The target was TylF, a bacterial macrocin O-methyltransferase: MNTFDGFKKSNSDINIEKKIAEHIETYSISKLDVLKHYAVLSRRQWFKRMLAHIELFKMTLDVPGDIAELGVFRGTGLMTWANLLESYCIGDRTKIVWGFDNWKGFTSFETEDGLENKNAQKEIGGFNPEAYYKELVDAIEIFDQDRFIPNKPRIKLQDGQIEEIIPQFIKENPGVRFSLIHFDCDLYTPTKIALKYLYPLLSRGGIMLFDEYGIHDWPGETKAVDEFLDEHQNLKLRKFSWTNSPAAYLVK

The starting binder was a 117-residue nanobody: QVQLVESGGGLVQSGDSLRLSCTASGRISSLLVVGWYRQAPGKRRELVADIFSSGLTIYADSVKGRFTISRDNTKDTVYLQMNSLKPEDTAVYYCNAEKRRSEGDYWGKGTQVTVSS

Predicted structure:
């Protein structure tokens, strides 16, 4: 299935992205110029996802605590939060964006069942999870060199299976609190463990957002969130009326 | 499918100690986490302590320093040592386990702990 955001792309979507690529080639637009002028070729849904993240972030401006992202992949969400902190919170050097993902875990999965090996579709087309980790780390280094006040880290990565590293993280960081927690993992157990241990650390007025809630797949995230809400009946899921990404959020 | 059987509950006086046991029907070492929860009458079920396959332990603030969770893989059993018991520790204590790569968790039937003043 050709998916960019976990959903099957329409033929219209594939055609538009092909036209974007052909436009760049036709006019010999440099890669840096594509990035500098991103709004010229940015698709509406890419732009709306960023707008929704900005709105959620702004709702937490007066809420103490760090930011966590569960399911970082190539870092689009992570770097969005980091850039928002640099844009709105220049003087607040205490807030950190924590990225949790399993970039190096394929060696630990190679002895498990064949389903984990099928997820090695990441080898098709020449990509490699450890290569994405290095790509992201190098991008963070560039980001840090470009910061106005670069005297403390803004971004910290935690590599490993989320359901195993979250409990360890909490023991290692007993004073950590969150203003914003971004769930971008579509599996039941990682989501359940993260909810169990991170929700108590979410400040009152803080936000959890769920990228994969209630969409038309068999999503483990939906089941884990529903079970969580059954235990917290005072909480209500919300969404923005003008976008489907994120699928849902809640305010503590 | 994992079955969990709790034992060791009972009636004790304030300040006493008690040890609960949770025995699994399969290899406890294959489980991601095994933990103890408790539920007092009219209250929500709450986490007491967890022990992970790695050996990592996590405790609720209300029991830190008084309770110790431990595991014996040769007996497929998780223990909860409860010291300096208080009347507010009175509850039904449940064992819970989660497998890796599971779409759910497993619960025992519970064991009653009553702490008299």
């Amino acid at each position: 299935m050709n998916t960019f955001d976990g959903f099957k792309k329409s033929n219209s979507d594939i055609n538009i992205e092909k036209k974007i690529a052909e436009h760049i080639e036709t006019y010999s637009i440099s890669k840096l110029d594509v990035l500098k002028h991103y709004a010229v070729l940015s698709r509406r849904q890419w732009f709306k996802r960023m707008l929704a993240h900005i709105e959620l972030f702004k709702m937490t401006l007066d809420v103490p605590g760090d930011i966590a992202e569960l399911g970082v992949f190539r870092g689009t969400g992570l770097m969005t939060w980091a850039n928002l902190l640099e844009s709105y919170c220049i003087g607040d050097r205490t807030k950190i964006v924590w990225g949790f993902d399993n970039w190096k875990g394929f060696t630990s999965f190679e002895t498990e069942d064949g389903l984990e090996n099928k997820n090695a579709q990441k080898e098709i087309g020449g990509f490699n999870p450890e290569a994405y980790y290095k790509e992201l780390v190098d991008a963070i280094e560039i980001f840090d060199q470009d910061r106005f006040i670069p005297n403390k880290p803004r971004i910290k990565l935690q590599d490993g299976q989320i359901e195993e590293i979250i409990p360890q993280f909490i023991k290692e960081n007993p004073g950590v609190r969150f203003s914003l927690i971004h769930f971008d993992c579509d599996l039941y157990t990682p989501t359940k463990i993260a909810l169990k241990y991170l929700y108590p650390l979410l400040s009152r007025g803080g936000i959890m957002l769920f990228d994969e809630y209630g969409i038309h797949d068999w999503p483990g995230e939906t089941k884990a969130v529903d079970e969580f809400l059954d235990e917290h009946q005072n909480l209500k899921l919300r969404k923005f009326s003008w976008t489907n990404s994120p699928a849902a959020y809640l305010v503590k | 499918q994992v079955q969990l059987v709790e034992s060791g509950g009972g009636l004790v006086q304030s300040g006493d100690s008690l040890r609960l046991s949770c025995t699994a029907s399969g290899r406890i070492s294959s489980l991601l986490v095994v933990g103890w929860y408790r539920q007092a009458p009219g209250k929500r079920r709450e986490l007491v302590a967890d022990i992970f396959s790695s050996g990592l332990t996590i405790y609720a603030d209300s029991v830190k320093g008084r309770f110790t969770i431990s595991r014996d893989n040769t007996k497929d059993t998780v223990y909860l040592q409860m010291n300096s018991l208080k009347p507010e520790d009175t509850a039904v204590y449940y064992c819970n386990a989660e497998k890796r790569r599971s779409e759910g968790d497993y619960w025992g039937k519970g064991t009653q702990v009553t702490v008299s003043s």

The site was a mostly helical surface of TylF, where P167, I193 and Y197 lay among charged residues such as E164, K192 and K196. The nanobody's CDR2 sat against P167 and Y197, its CDR3 ran past T189 and K192, and CDR1 and the framework added further contacts.

All structures and binding effects here were computed, not measured in a lab. Numbering is sequential along each chain rather than an antibody scheme, and residues named from 106 upward belong to the target. Each trial was made on the incumbent, meaning the best design up to that point.

## Trial 1: E98T

According to the prediction, the E98T variant bound the target better than the starting design, and it became the incumbent. In CDR3, E98 had made a salt bridge with target K192, and had hydrogen-bonded to and packed against T189. Threonine gave up those polar bonds and simply packed against both residues.

Nearby, the backbone of binder K99 gained a hydrogen bond to T189, S102 traded its backbone bond to T189 for a side-chain one, and D105 packed against K192. In CDR2, L56 lost its packing on Q168. Glutamate is costly to strip of water, and its salt bridge may not have repaid that cost, especially with D105 also available to pair with K192.

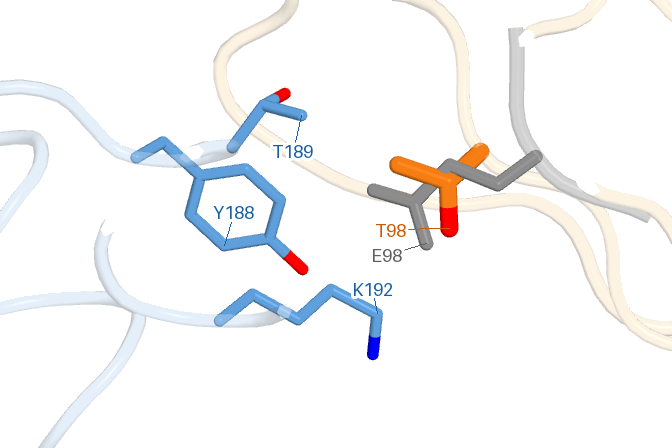
E98T near target Y188, T189 and K192, with the old side chain in gray, the new one in orange and target residues in blue. Each close-up shows one of several predicted models, with close polar atoms joined by dashes; the description keeps to bonds found in a majority of the models.

## Trial 2: T98I

The T98I variant was predicted to bind more avidly than the incumbent, and it took over. Isoleucine packed against T189 and K192 just as threonine had, while binder I58 lost its packing on I170 and D105 its packing on K192. The contacts alone did not explain the gain. Plausibly, a larger, fully nonpolar side chain better suited the methyl group of T189 and the hydrocarbon stem of K192.

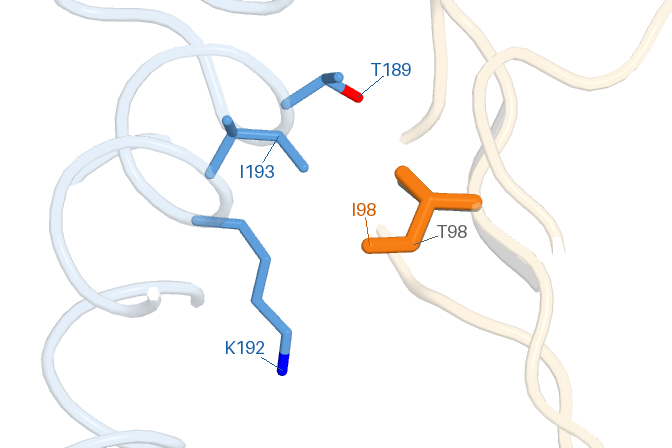
T98I beside target T189, K192 and I193.

## Trial 3: R101K

In the model, R101K left the binder no more or less sticky toward the target, so arginine stayed. This CDR3 residue had only grazed target F106 and T189, and lysine grazed just T189. The swap kept the charge and had little to disturb.

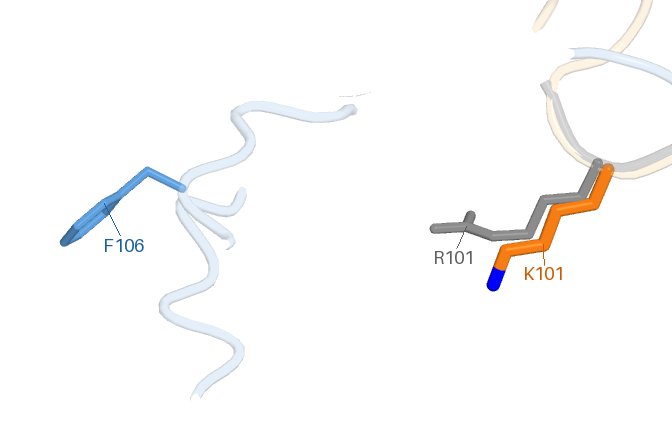
R101K with target F106.

## Trial 4: I58M and I98L

With I58M and I98L tried together, modelled binding rose, and both were carried forward. In CDR2, I58 had packed against target P167 and Y197. The longer, more flexible methionine kept those contacts and reached I170 and K171. In CDR3, leucine kept isoleucine's packing on T189 and K192 and added Y188 and I193. Binder F52 also came to rest against I193.

Both positions covered more of the target's nonpolar surface, which probably explains the gain. Neither mutation was tested alone, so the credit belongs to the pair.

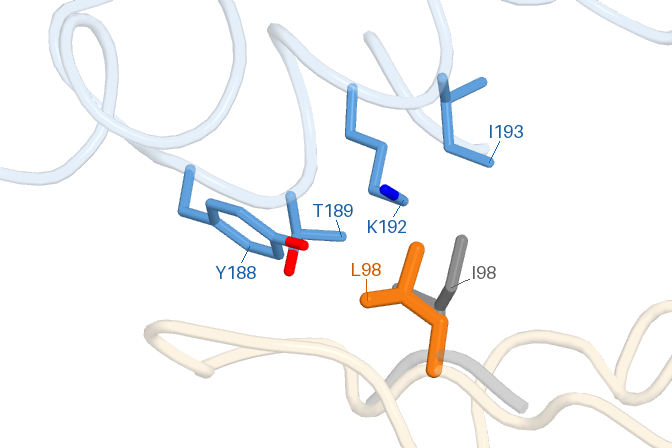
I98L among target Y188, T189, K192 and I193.

## Trial 5: R101D

Per the model, R101D probably left recognition of the target intact, and the incumbent stood. Arginine had made only glancing contact with target E112 and T189, and aspartate brushed T189 alone. That even a charge reversal made no clear difference suggested that this side chain was doing little at the interface.

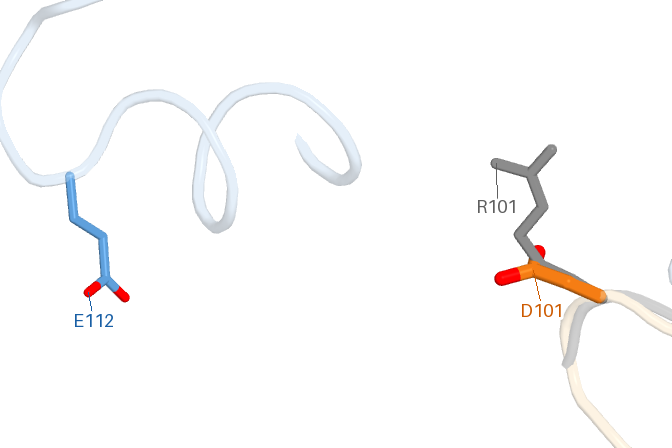
R101D with target E112.

## Trial 6: D50S

What D50S did to predicted binding was reduce it, so the mutation was dropped. In CDR2, D50 had formed a salt bridge with target K196 and a hydrogen bond to Y197. Serine still hydrogen-bonded to Y197 and packed against it, but the salt bridge was gone. Binder N96 picked up a hydrogen bond to K196, apparently a poor substitute for a negative charge beside that lysine.

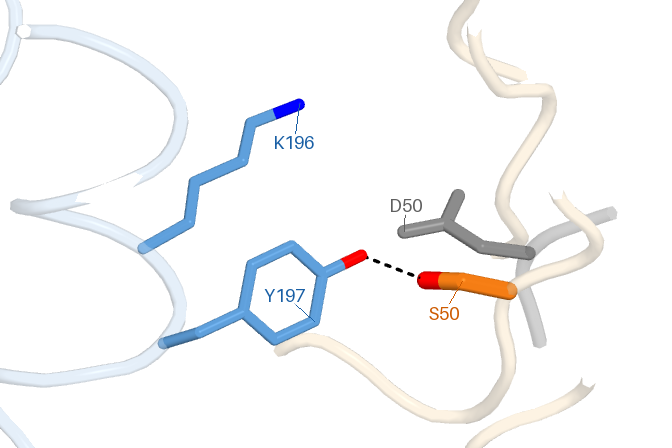
D50S next to target K196 and Y197.

## Trial 7: R101D and E103S

The variant with R101D and E103S was predicted to bind no differently from the incumbent, and neither mutation was kept. Position 101 went from grazing target E112 and T189 to having no stable contact. At 103, also in CDR3, serine retained glutamate's hydrogen bond to K223. That bond came from the binder's backbone, which probably explains why the side chain could change.

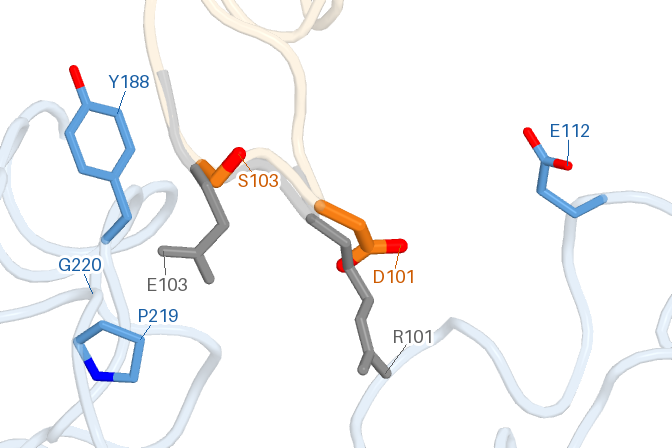
E103S and R101D with target E112, Y188, P219 and G220.

## Trial 8: G104S

The G104S variant was expected to bind about as well as the incumbent, which stayed in place. The CDR3 glycine had only skimmed target Y188 and K223, and serine did the same. There seemed to be room for a small side chain, but the hydroxyl found no partner on the target.

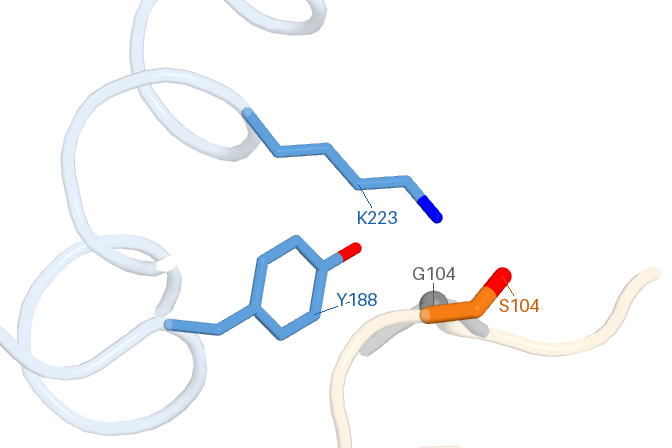
G104S near target Y188 and K223.

## Trial 9: E103Q and D105Y

Together, E103Q and D105Y rendered the binder far less sticky toward the target in the model, and both were discarded. In the incumbent, E103 had made its backbone bond to K223, and D105 had formed a salt bridge with K192 while lying near the like-charged E227. The variant could not be placed on the target with confidence, so its contacts were unknown.

Since position 103 had accepted serine, the likelier cause was replacing a small, charged partner of K192 with a bulky aromatic ring. The paired change could not establish that.

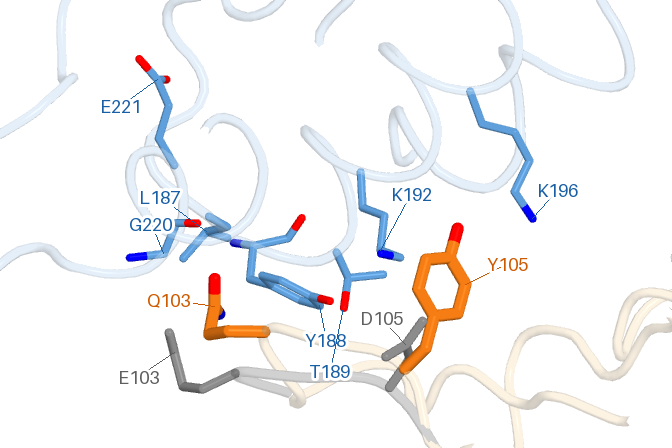
D105Y and E103Q, laid onto the earlier design's pose, with target residues including Y188, T189, K192 and K196.

## Trial 10: L56I

When L56I was tried, modelled binding held steady, and leucine was retained. Both isomers packed against target P167, Q168 and K171 from CDR2. At this size and hydrophobicity, the position of the branch seemed not to matter.

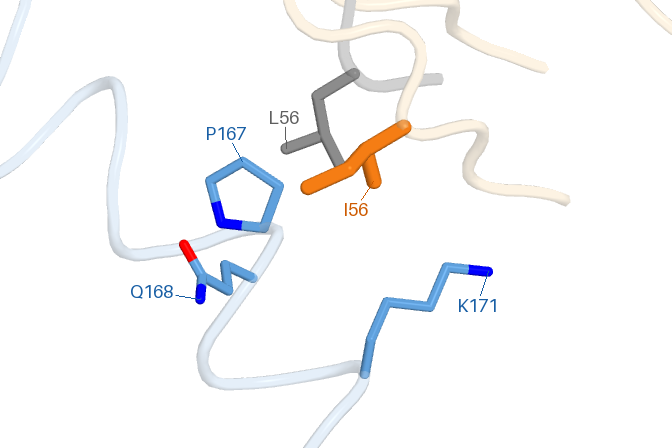
L56I against target P167, Q168 and K171.

## Trial 11: G104E

Per the model, G104E probably left recognition of the target unchanged, and it was not adopted. Like glycine, glutamate made only marginal contact with target Y188 and K223. It formed no salt bridge with that lysine, a reminder that opposite charges can be neighbors without pairing.

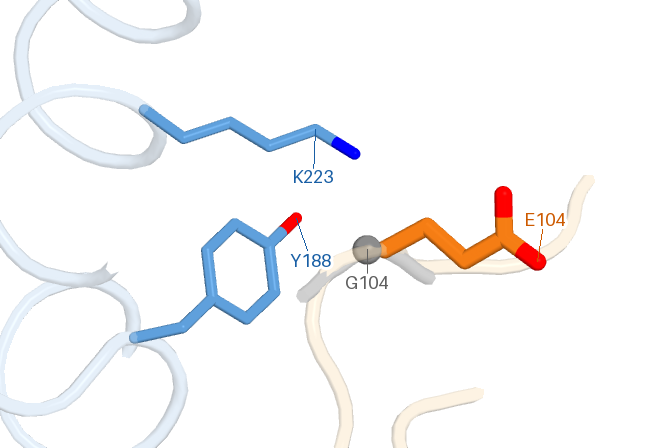
G104E near target Y188 and K223.

## Trial 12: R101Y and D105L

What R101Y and D105L did to predicted binding was reduce it sharply, so the incumbent remained. Position 101 stayed peripheral, with tyrosine grazing target F106 where arginine had grazed E112 and T189. Leucine at 105 packed against K192 but could not replace aspartate's salt bridge, although it did remove the like charge near E227.

The earlier tolerance at 101 pointed toward D105L as the main cause, but neither mutation was isolated.

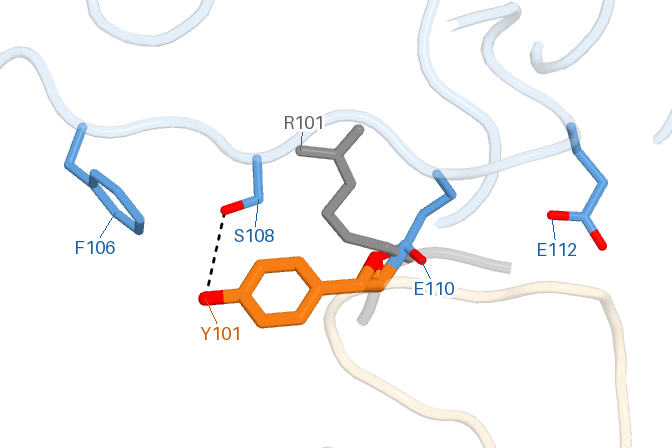
R101Y with target F106, S108, E110 and E112.

## Trial 13: L56P

According to the prediction, the L56P variant bound worse than the incumbent, and it was set aside. Leucine had covered target P167, Q168 and K171, whereas proline reached only P167. Elsewhere, binder L32 gained packing on E164, K99 a salt bridge with E112, and E103 packing on P219, but these evidently did not compensate. Proline's shorter reach was the probable cause, and its rigid backbone may also have strained CDR2.

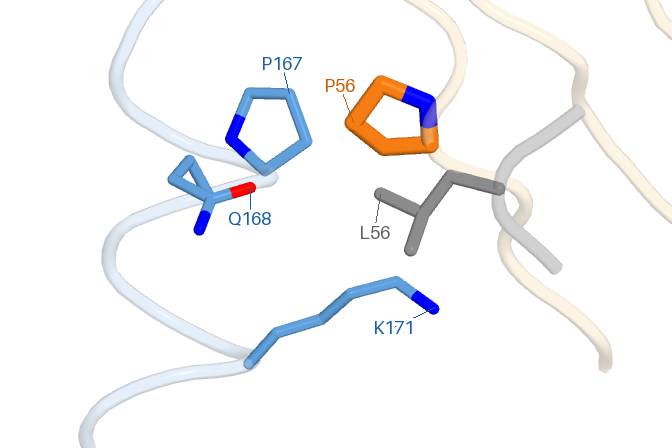
L56P beside target P167, Q168 and K171.

## Trial 14: D105N

The D105N variant was predicted to bind less avidly than the incumbent, so aspartate stayed. Asparagine has nearly the same shape but no charge. It lost the salt bridge with target K192 and instead hydrogen-bonded to and packed against Y188.

The rest of CDR3 shifted its contacts too. L98 lost its packing on Y188, and the backbone bonds from R100 to T189 and from E103 to K223 disappeared. E103 gained packing on Y188, and S102 a backbone bond to T189. This single mutation suggested that the charge at 105 helped anchor the loop and was worth more than any repulsion from E227.

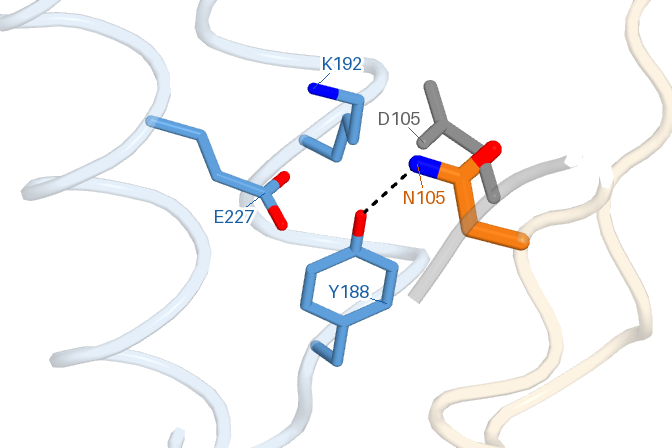
D105N among target Y188, K192 and E227.

## Trial 15: L98S

In the model, L98S made the binder less sticky toward the target, and leucine was kept. Its packing against target Y188, T189, K192 and I193 gave way to a hydrogen bond with K192. Binder F52 lost its packing on I193, while D105 gained packing on Y188 and no longer sat close to E227. As with the original glutamate, a polar bond to K192 appeared to be worth less here than nonpolar packing.

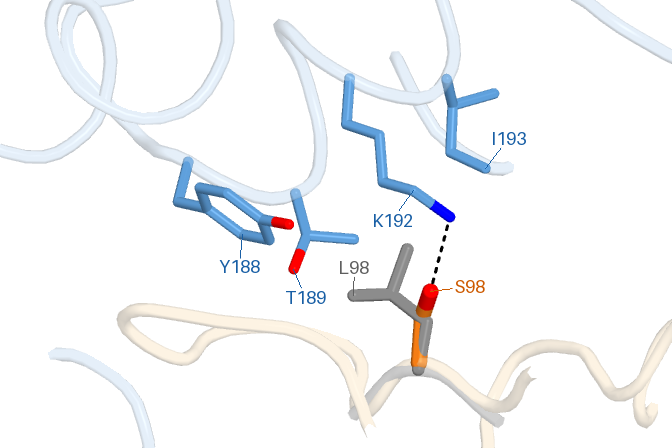
L98S among target Y188, T189, K192 and I193.

## Trial 16: E103K

With E103K tried, modelled binding held steady, and the incumbent was unchanged. Lysine kept the backbone hydrogen bond to target K223 despite the reversed charge. As with serine, the contact seemed to depend on the main chain rather than the side chain.

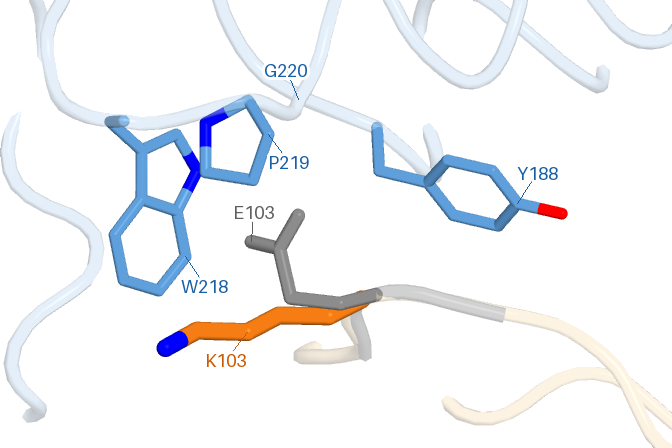
E103K with target Y188, W218, P219 and G220.

## The final design

The best design overall came from trial 4: QVQLVESGGGLVQSGDSLRLSCTASGRISSLLVVGWYRQAPGKRRELVADIFSSGLTMYADSVKGRFTISRDNTKDTVYLQMNSLKPEDTAVYYCNALKRRSEGDYWGKGTQVTVSS

It differed from the start by I58M and E98L, the latter reached by way of threonine and isoleucine. It was predicted to bind far better than the starting nanobody, with a confidently modelled interface.

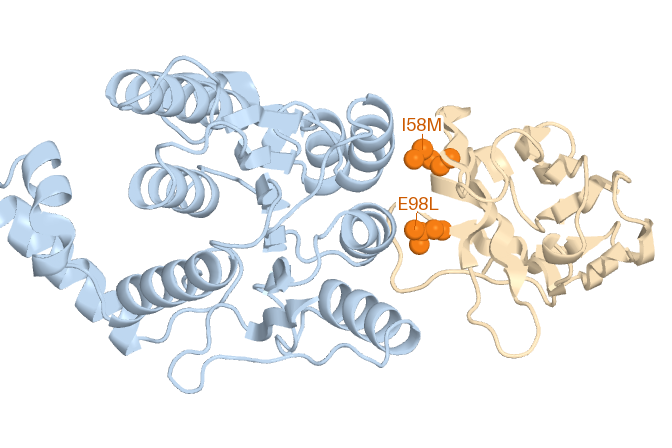
The whole final complex, with the target in pale blue, the binder in pale orange and the side chains that differ from the start as orange spheres.

## What this target wants from a binder

The predictions favored nonpolar packing in two adjoining areas. One was target Y188, T189, K192 and I193, covered by leucine at binder position 98. The other ran from P167 through K171 and across to Y197, covered by F52, leucine or isoleucine at 56, and methionine at 58, though M58 was only tested alongside L98.

They also favored aspartate at 50 for target K196 and at 105 for K192. Binder L32, Y37, R44, L47 and R100 made further contacts but were never varied. Positions 101, 103 and 104 tolerated changes of charge without predicted benefit.

The changes to avoid, going by the predictions, were a charged or small polar residue at 98, proline at 56, and loss of the negative charge at 50 or 105.